The binder covers a patch of strands and loops where aromatic and aliphatic side chains lie among polar and charged ones, several of them acidic. This surface belongs to a PH domain-like protein from Neocallimastigaceae, and the sequence shown may be a single domain of it. The binder is an antibody Fv.

Target: MDTAQKHAINLSVLKRYDNSITTIIESSSHVVVYSFEPSLQTWKKKGIEGTMFIFRRTKEPTTGFLVMNRLTPDNLIVYITSNMEIEISGDFVIYKTADDDVNGLWIYEAKDRERVGALLQEYALKI

Starting design: VH: QVQLVQSGAEVKKPGASVKVSCKASGYNITKSIMHWVRQAPGQGLEYMGWIDTEDGETNYAQKFQGRVTMTRDTSISTVYMEVRRLRSDDTAVYYCATTYKYKQVWGQGTLVTVSS VL: DIVMTQSPSSLSASVGDRVTITCRASQNINMSLHWYQHEPGKAPKLLIYAVSFLAGGVTSRFSGSGSGTDFTLTISTLQPEDFATYYCLQAHNGSATFGGGTKVDIK

Folding the sequences together gives this model.
């Protein structure tokens, strides 16, 4: 399967979750989602891991990301808002949502970590 | 208003035990983690361990294994921390702490003095 | 238990100074590193959790960074109320350890 066919298939899959998605901006092939547990002040796996896609859509917020879960049908989908705090720290991109939940994206590919983190930070600032 | 209210100051002799209570006010602790931290005079903060009030599971810092017991009575929203075989270097202020709605709540502290 | 080595143990600084405090963990703790401010006679106050996130009501003069084993707390412009003792806390794997503390005094 060539790159254009794979991209079209991936976009069609993303549209099943949000039909307003128009564009895949970036991807990373192996991402594990962690949640921060405030009661123990530690990190635990959220049970979501797989390919991450950064996408653009026609509705506000116009950008977001999805982790397509290999473990269960339950994916992670996050829409990027202006009050989202995003930090790059070692192998992790850490984000804090408006409801104060803190999550971590462990990114297997070292070359993806800074690029993904910088894009998410850029989109949070533009809103 | 959410508070953790600890029992009053205690004076003990070496070799005795002390049991400090920590009661949640304005908050039901049936599903929470209660932490214990102490500070001896002129010393830094020292982490002691935690108890999960839901099932009674505990985790103690290595220094306190075998000397500390944490228990709970959720019917009165209270956690207990007991130190056995007290030594003079157990003289400290003991704090309980928990997280409620993403905020940390600390007890007022309990001074335990161990002297002959 | 994971040992936390905090440095310096004390420092003297003037109002307006940039202050940097470091903690090193004896093993990888990923992002389970938190910072507390402590004034004598009061309970400790959480400043920063999960390396870099400000606790509620904490001024943006405080910032945190690092990962793995090496972590830094920075006070960008020291204020009179910032003279206190600062502690890192690791909570990796549900067990916790404080660093030895850094006392920040008026120069």
């Amino acid at each position: 399967m060539d790159t254009a066919q794979k991209h079209a298939i991936n976009l069609s899959v993303l549209k099943r979750y949000d039909n307003s998605i128009t564009t895949i901006i970036e991807s990373s092939s192996h991402v594990v989602v962690y949640s921060f547990e405030p009661s123990l002040q530690t990190w635990k796996k959220k049970g979501i891991e797989g390919t991450m896609f950064i996408f653009r859509r026609t509705k506000e917020p116009t950008t977001g990301f999805l982790v397509m879960n290999r473990l269960t049908p339950d994916n992670l989908i996050v829409y990027i808002t202006s009050n989202m705090e995003i930090e790059i720290s070692g192998d992790f991109v850490i984000y804090k949502t408006a409801d104060d939940d803190v999550n971590g994206l462990w990114i297997y590919e070292a070359k993806d970590r800074e690029r993904v983190g910088a894009l998410l930070q850029e989109y949070a600032l533009k809103i | 208003q959410v508070q953790l209210v600890q029992s009053g100051a205690e004076v003990k002799k070496p070799g005795a035990s002390v049991k400090v209570s920590c009661k949640a006010s304005g908050y039901n602790i049936t599903k929470s983690i209660m932490h214990w931290v102490r500070q001896a005079p002129g010393q830094g903060l020292e982490y002691m361990g935690w108890i999960d009030t839901e099932d009674g599971e505990t985790n103690y810092a290595q220094k306190f294994q075998g000397r500390v017991t944490m228990t709970r009575d959720t019917s009165i929203s209270t956690v207990y921390m007991e130190v056995r075989r007290l030594r003079s270097d157990d003289t400290a202020v003991y704090y309980c702490a928990t997280t409620y709605k993403y905020k940390q709540v600390w007890g007022q502290g309990t001074l335990v003095t161990v002297s002959s | 238990d994971i040992v936390m080595t905090q440095s310096p143990s004390s420092l003297s600084a003037s109002v307006g100074d940039r202050v940097t405090i470091t903690c090193r963990a004896s093993q990888n703790i990923n992002m389970s590193l938190h910072w507390y401010q402590h004034e004598p006679g009061k309970a400790p106050k959480l400043l920063i959790y999960a390396v870099s996130f400000l606790a509620g009501g904490v001024t943006s003069r405080f910032s945190g960074s690092g990962s793995g084993t090496d972590f830094t707390l920075t006070i960008s412009t020291l204020q009179p109320e910032d003279f206190a003792t600062y502690y890192c806390l690791q909570a990796h794997n549900g067990s916790a350890t404080f660093g030895g503390g850094t006392k920040v005094d008026i120069k």

Binder residues carry the label VH or VL and are numbered sequentially along each chain; residues without a chain label are the target's. Every structure and binding effect described here is computed, with nothing measured. Each round alters the current lead, which at first is the starting design.

## Round 1: VL Ala91

In CDR-L3, VL Ala91 rests against the target's Gln41 and hydrogen-bonds through its backbone to Thr42. What happens with methionine in place of VL Ala91?

Prediction: The variant underperforms the current lead in silico by a wide margin. Both contacts survive, methionine reaches Leu40, and VH Gln104 gains a hydrogen bond to Gln41, while VL Ser67 leaves Ser89. The longer side chain may crowd the site despite the added contacts.

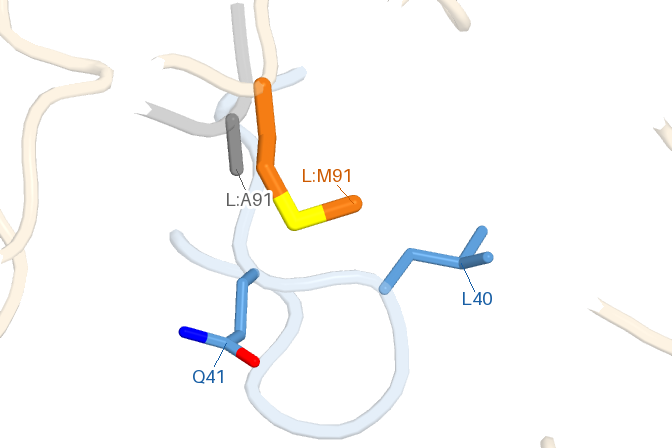
Methionine in place of VL Ala91 beside Leu40 and Gln41, with the old side chain gray, the new one orange and target residues blue. Each close-up shows one of several predicted models, with close polar atoms joined by dashes; the text counts only contacts that most of the models share.

## Round 2: VL Ser52

VL Ser52, in CDR-L2, lies against Glu87. How does valine in place of VL Ser52 fare?

Prediction: It outperforms the current lead in silico and is carried forward. Valine still touches Glu87, while VL Phe53 loses Glu85 and VL Ser67 loses Ser89. These contacts do not explain the gain.

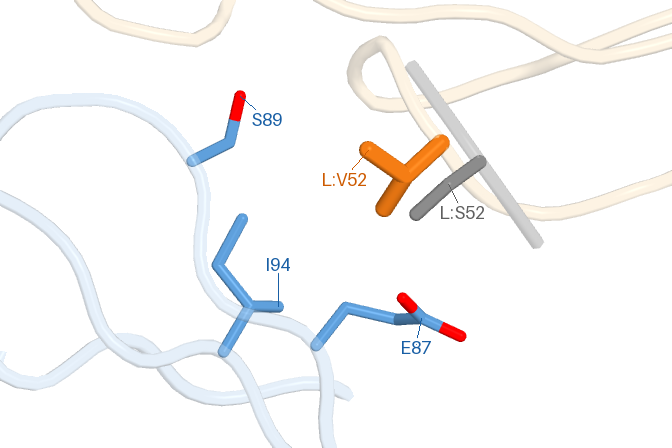
Valine in place of VL Ser52, with target Glu87, Ser89 and Ile94.

## Round 3: VL His34

The ring of VL His34, in CDR-L1, meets Phe36 and Gln41 and hydrogen-bonds to the Gln41 backbone. What follows from lysine in place of VL His34?

Prediction: Lysine underperforms heavily in silico. The complex cannot be modelled reliably, so its contacts are unknown. A flexible, charged chain probably cannot reproduce the ring's combination of packing and hydrogen bonding.

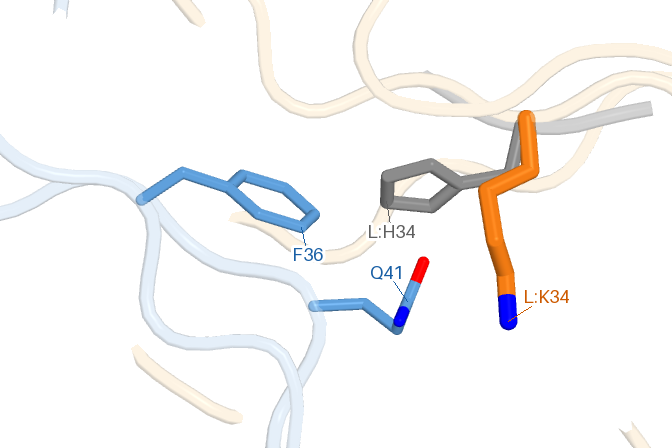
Lysine in place of VL His34, with target Phe36 and Gln41.

## Round 4: VL Ala50

VL Ala50, in CDR-L2, sits against two aromatic residues, Phe36 and Trp43. What does tyrosine in place of VL Ala50 do?

Prediction: In silico, it greatly underperforms the current lead. No trustworthy binding arrangement emerges, but a plausible inference is that a space suited to a methyl group cannot hold a ring.

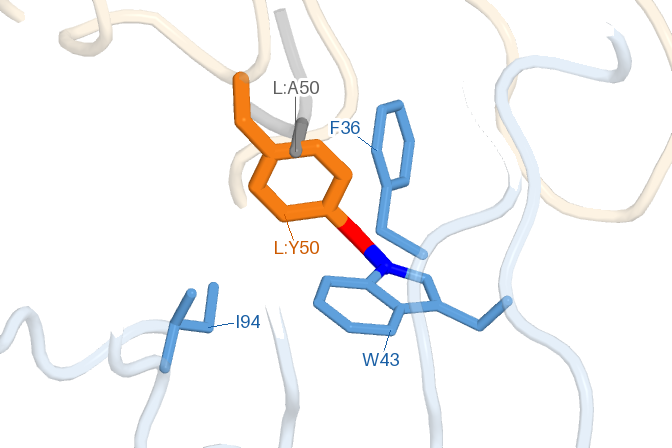
Tyrosine in place of VL Ala50, with target Phe36, Trp43 and Ile94.

## Round 5: VL Tyr49

The framework residue VL Tyr49 leans on Phe36 and hydrogen-bonds to Lys96. What would you expect from lysine in place of VL Tyr49?

Prediction: This design underperforms sharply in silico. Lysine only grazes Phe36 and Asp100, and the hydrogen bond is gone. Losing aromatic packing while bringing a positive charge near Lys96 is the likely cost.

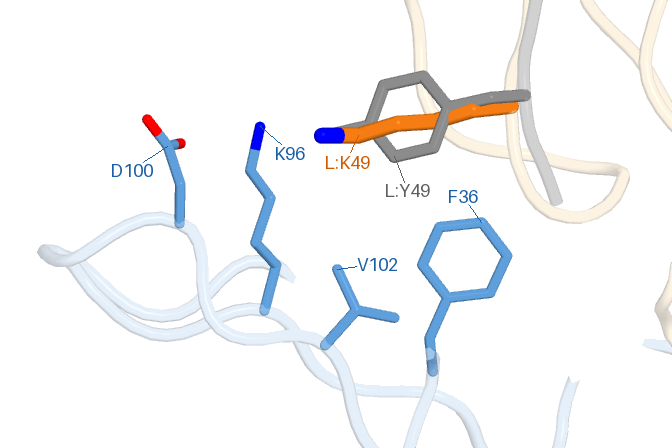
Lysine in place of VL Tyr49, with target Phe36, Lys96, Asp100 and Val102.

## Round 6: VL Met31

VL Met31, in CDR-L1, nestles among Trp43, Ser89, Phe92 and Ile94, its backbone hydrogen-bonded to Trp43. How does leucine in place of VL Met31 compare?

Prediction: The two run about level in silico, so methionine stays. Leucine loses Ser89 but keeps the backbone bond and the hydrophobic partners, which appears sufficient for this side chain.

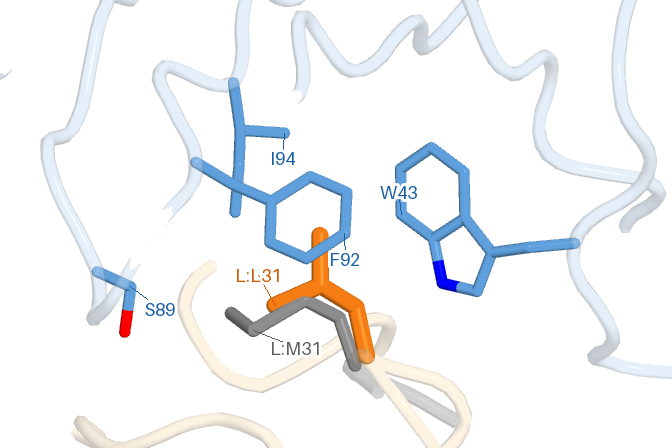
Leucine in place of VL Met31, with target Trp43, Ser89, Phe92 and Ile94.

## Round 7: VL Tyr49

Recall the framework tyrosine that touches Phe36 and hydrogen-bonds to Lys96. What about arginine in place of VL Tyr49?

Prediction: Arginine also underperforms by a large margin in silico. It stays against Phe36 but makes no bond to Lys96. Touching Phe36 seems insufficient, and both replacements suggest that a cation is a poor stand-in for tyrosine here.

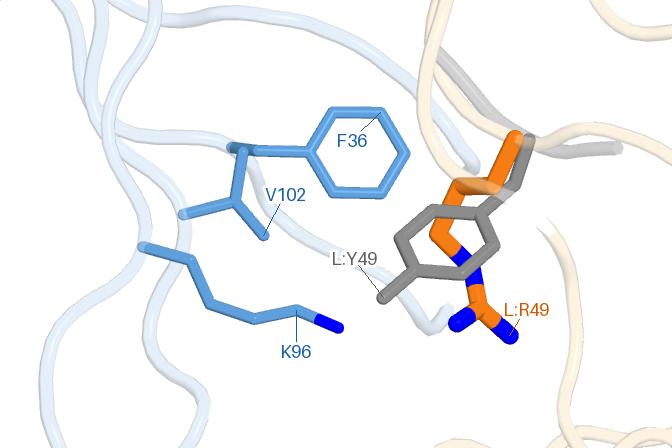
Arginine in place of VL Tyr49, with target Phe36, Lys96 and Val102.

## Round 8: VL Phe53

VL Phe53, in CDR-L2, covers Ile94, Lys96 and Val102. Where does lysine in place of VL Phe53 leave the design?

Prediction: It underperforms the current lead in silico. Lysine forms salt bridges with Glu85 and Glu87, but the ring's packing disappears, as does the hydrogen bond from VL Tyr49 to Lys96. Salt bridges compete with water and probably repay too little of that loss.

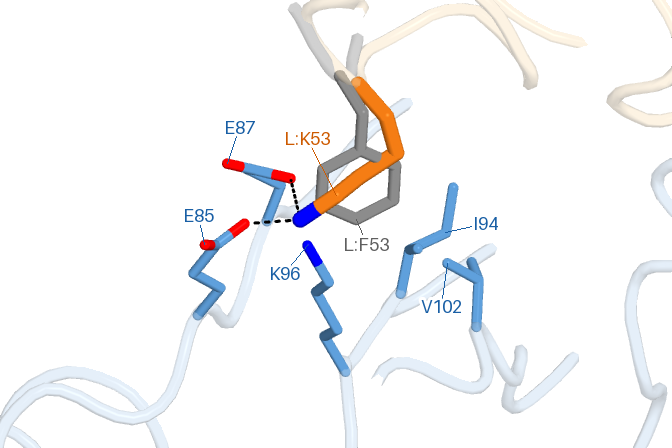
Lysine in place of VL Phe53, with target Glu85, Glu87, Ile94, Lys96 and Val102.

## Round 9: VL Ala91

VL Ala91 still touches Gln41 and bonds through its backbone to Thr42. What comes of leucine in place of VL Ala91?

Prediction: The leucine design underperforms severely in silico. It keeps both contacts; elsewhere, a backbone hydrogen bond forms from VH Ile33 to Ser39, and one from VL Asn93 to Thr42 breaks. Together with methionine, this suggests little room for bulk.

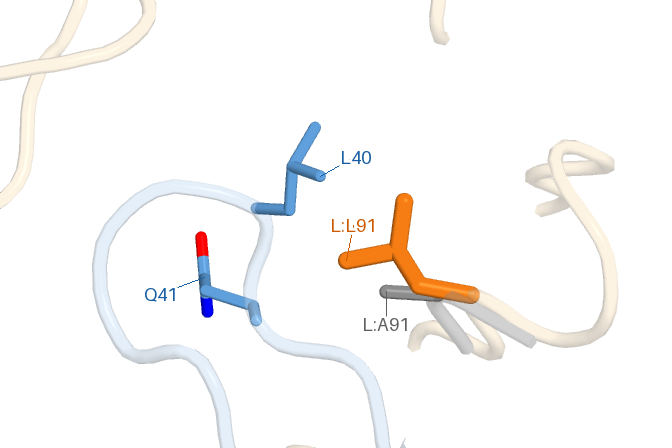
Leucine in place of VL Ala91, with target Leu40 and Gln41.

## Round 10: VL Leu89

VL Leu89, in CDR-L3, just brushes Gln41. What is the effect of tyrosine in place of VL Leu89?

Prediction: It roughly matches the current lead in silico and is not kept. Tyrosine likewise only skims Gln41, so the ring apparently adds nothing useful.

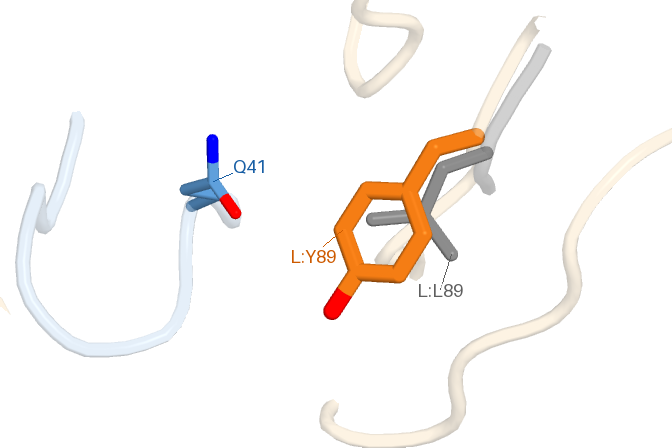
Tyrosine in place of VL Leu89, with target Gln41.

## Round 11: VL Met31

VL Met31 has its backbone bond to Trp43 and its packing against Trp43, Ser89, Phe92 and Ile94. How does isoleucine in place of VL Met31 behave?

Prediction: Isoleucine underperforms in silico. Like leucine, it loses only Ser89, so the contacts alone cannot explain the difference. Branching next to the backbone may fit this site less comfortably.

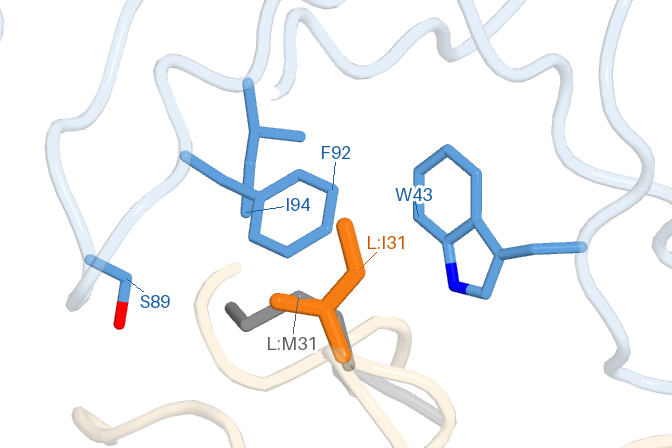
Isoleucine in place of VL Met31, with target Trp43, Ser89, Phe92 and Ile94.

## Round 12: VH Ile33

In CDR-H1, VH Ile33 presses on the loop residues Ser39 and Leu40. What does tryptophan in place of VH Ile33 bring?

Prediction: Against the current lead, it underperforms in silico. Tryptophan keeps Leu40 and trades packing on Ser39 for a backbone hydrogen bond, while VH Ser32 also bonds to Ser39. The large ring perhaps fits the loop less well, outweighing the new bonds.

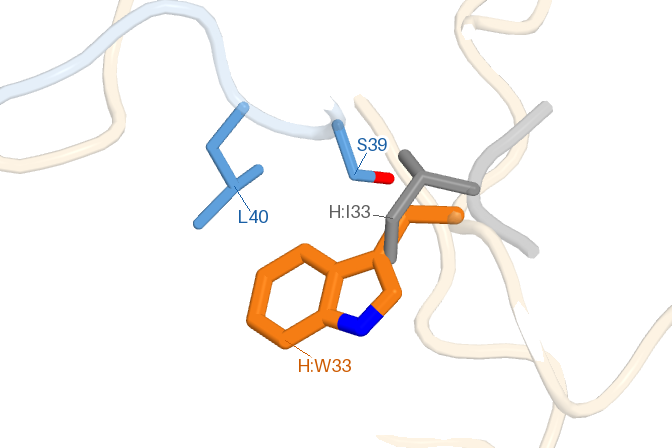
Tryptophan in place of VH Ile33, with target Ser39 and Leu40.

## Round 13: VL Leu89

VL Leu89 makes only glancing contact with Gln41. What happens with isoleucine in place of VL Leu89?

Prediction: The substitution underperforms in silico. Isoleucine has no lasting contact with the target. So faint a loss hardly explains the result; since tyrosine is tolerated, branching near the backbone may disturb the antibody's own packing.

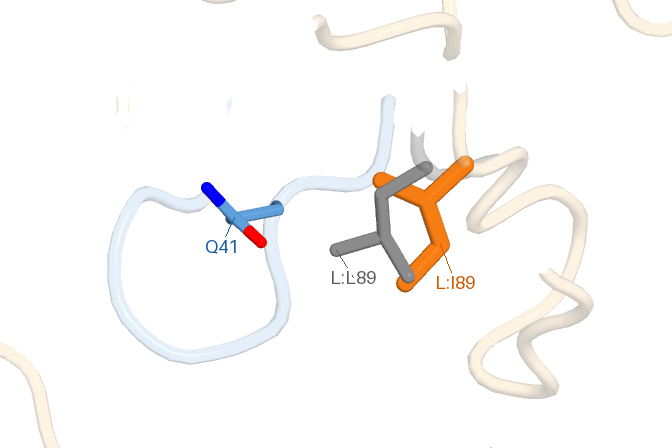
Isoleucine in place of VL Leu89, with target Gln41.

## Round 14: VL Ser32

VL Ser32, in CDR-L1, lightly touches Gln41, Thr42 and Trp43. How does the design respond to glycine in place of VL Ser32?

Prediction: Performance in silico is essentially unchanged, and serine remains. Glycine grazes only Trp43, while VL Phe53 picks up Glu85. The serine side chain seems to contribute little.

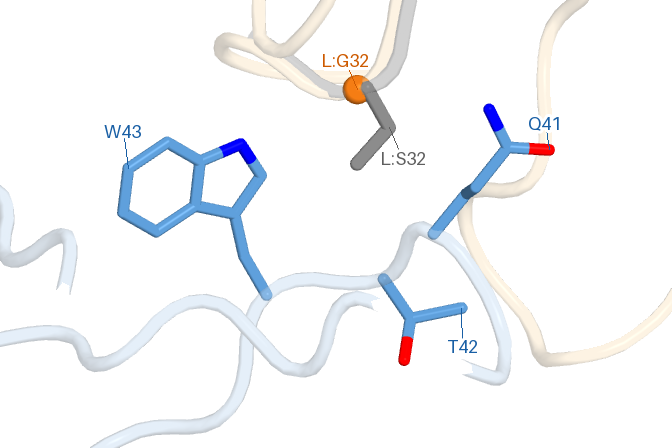
Glycine in place of VL Ser32, with target Gln41, Thr42 and Trp43.

## Round 15: VH Tyr102

In the current lead, VH Tyr102 of CDR-H3 lies against Pro38 and Asp100. What results from phenylalanine in place of VH Tyr102?

Prediction: The variant is about even in silico and is not adopted. Phenylalanine keeps Asp100 and loses Pro38, suggesting that neither the hydroxyl nor that proline contact matters much.

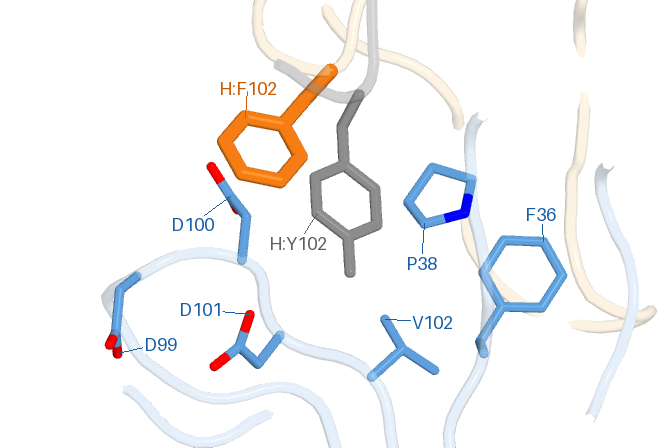
Phenylalanine in place of VH Tyr102, with target Pro38, Asp99, Asp100 and Asp101.

## Round 16: VH Tyr102

Take the same tyrosine, resting on Pro38 and Asp100. What would you expect from lysine in place of VH Tyr102?

Prediction: This design outperforms the current lead in silico and replaces it. Lysine keeps contact with Asp100, hydrogen-bonds to the Asp99 backbone and forms a salt bridge with Asp101. Its positive charge likely complements this acidic stretch better than either aromatic ring.

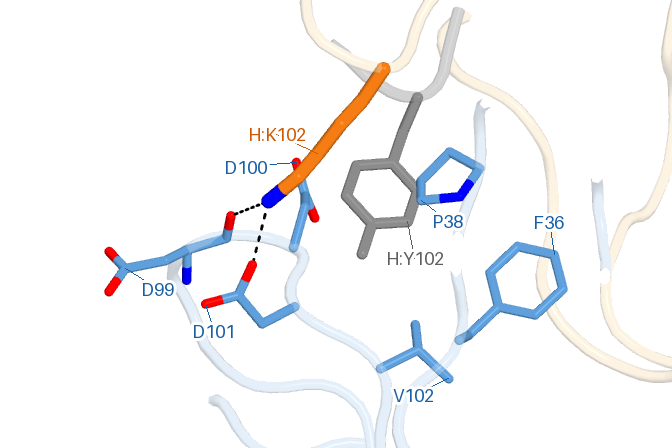
Lysine in place of VH Tyr102, with target Pro38, Asp99, Asp100 and Asp101.

## What the target wants

The best design carries valine in place of VL Ser52 and lysine in place of VH Tyr102, and it far outperforms the starting design in silico.

Final design: VH: QVQLVQSGAEVKKPGASVKVSCKASGYNITKSIMHWVRQAPGQGLEYMGWIDTEDGETNYAQKFQGRVTMTRDTSISTVYMEVRRLRSDDTAVYYCATTYKKKQVWGQGTLVTVSS VL: DIVMTQSPSSLSASVGDRVTITCRASQNINMSLHWYQHEPGKAPKLLIYAVVFLAGGVTSRFSGSGSGTDFTLTISTLQPEDFATYYCLQAHNGSATFGGGTKVDIK

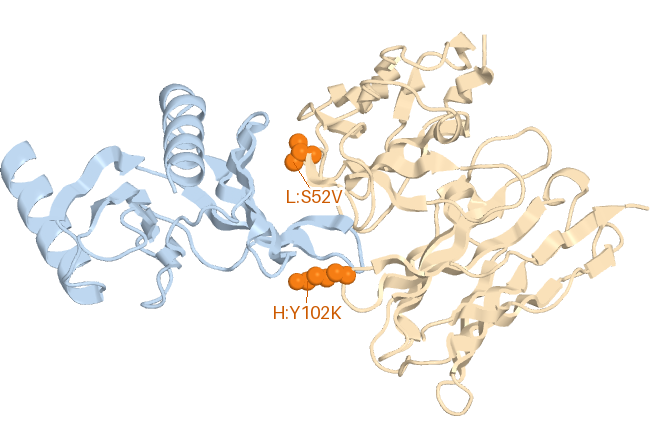
The whole final complex, with the target pale blue, the binder pale orange and the side chains that differ from the start as orange spheres.

In the confidently modelled final complex, VH Ile33, VH His35, VH Trp50 and VH Thr99 hold the loop from Pro38 to Leu40, while VL covers the strands. There the predictions favor keeping the rings of VL His34 and VL Tyr49 against Phe36, and that of VL Phe53 over Ile94 and Val102. They favor small alanines at VL 50 and VL 91, methionine or leucine at VL 31, and valine at VL 52, which in the final model touches Ile94 as well as Glu87.

Positive charge is favored at VH 102, facing Asp99 to Asp101, but disfavored as a replacement for those VL rings. The predictions also argue against bulk at VL 50, VL 91 and VH 33, and against isoleucine at VL 31 or VL 89. Overall, they favor preserving the close fit on the strands and adding complementary charge where it sacrifices little packing.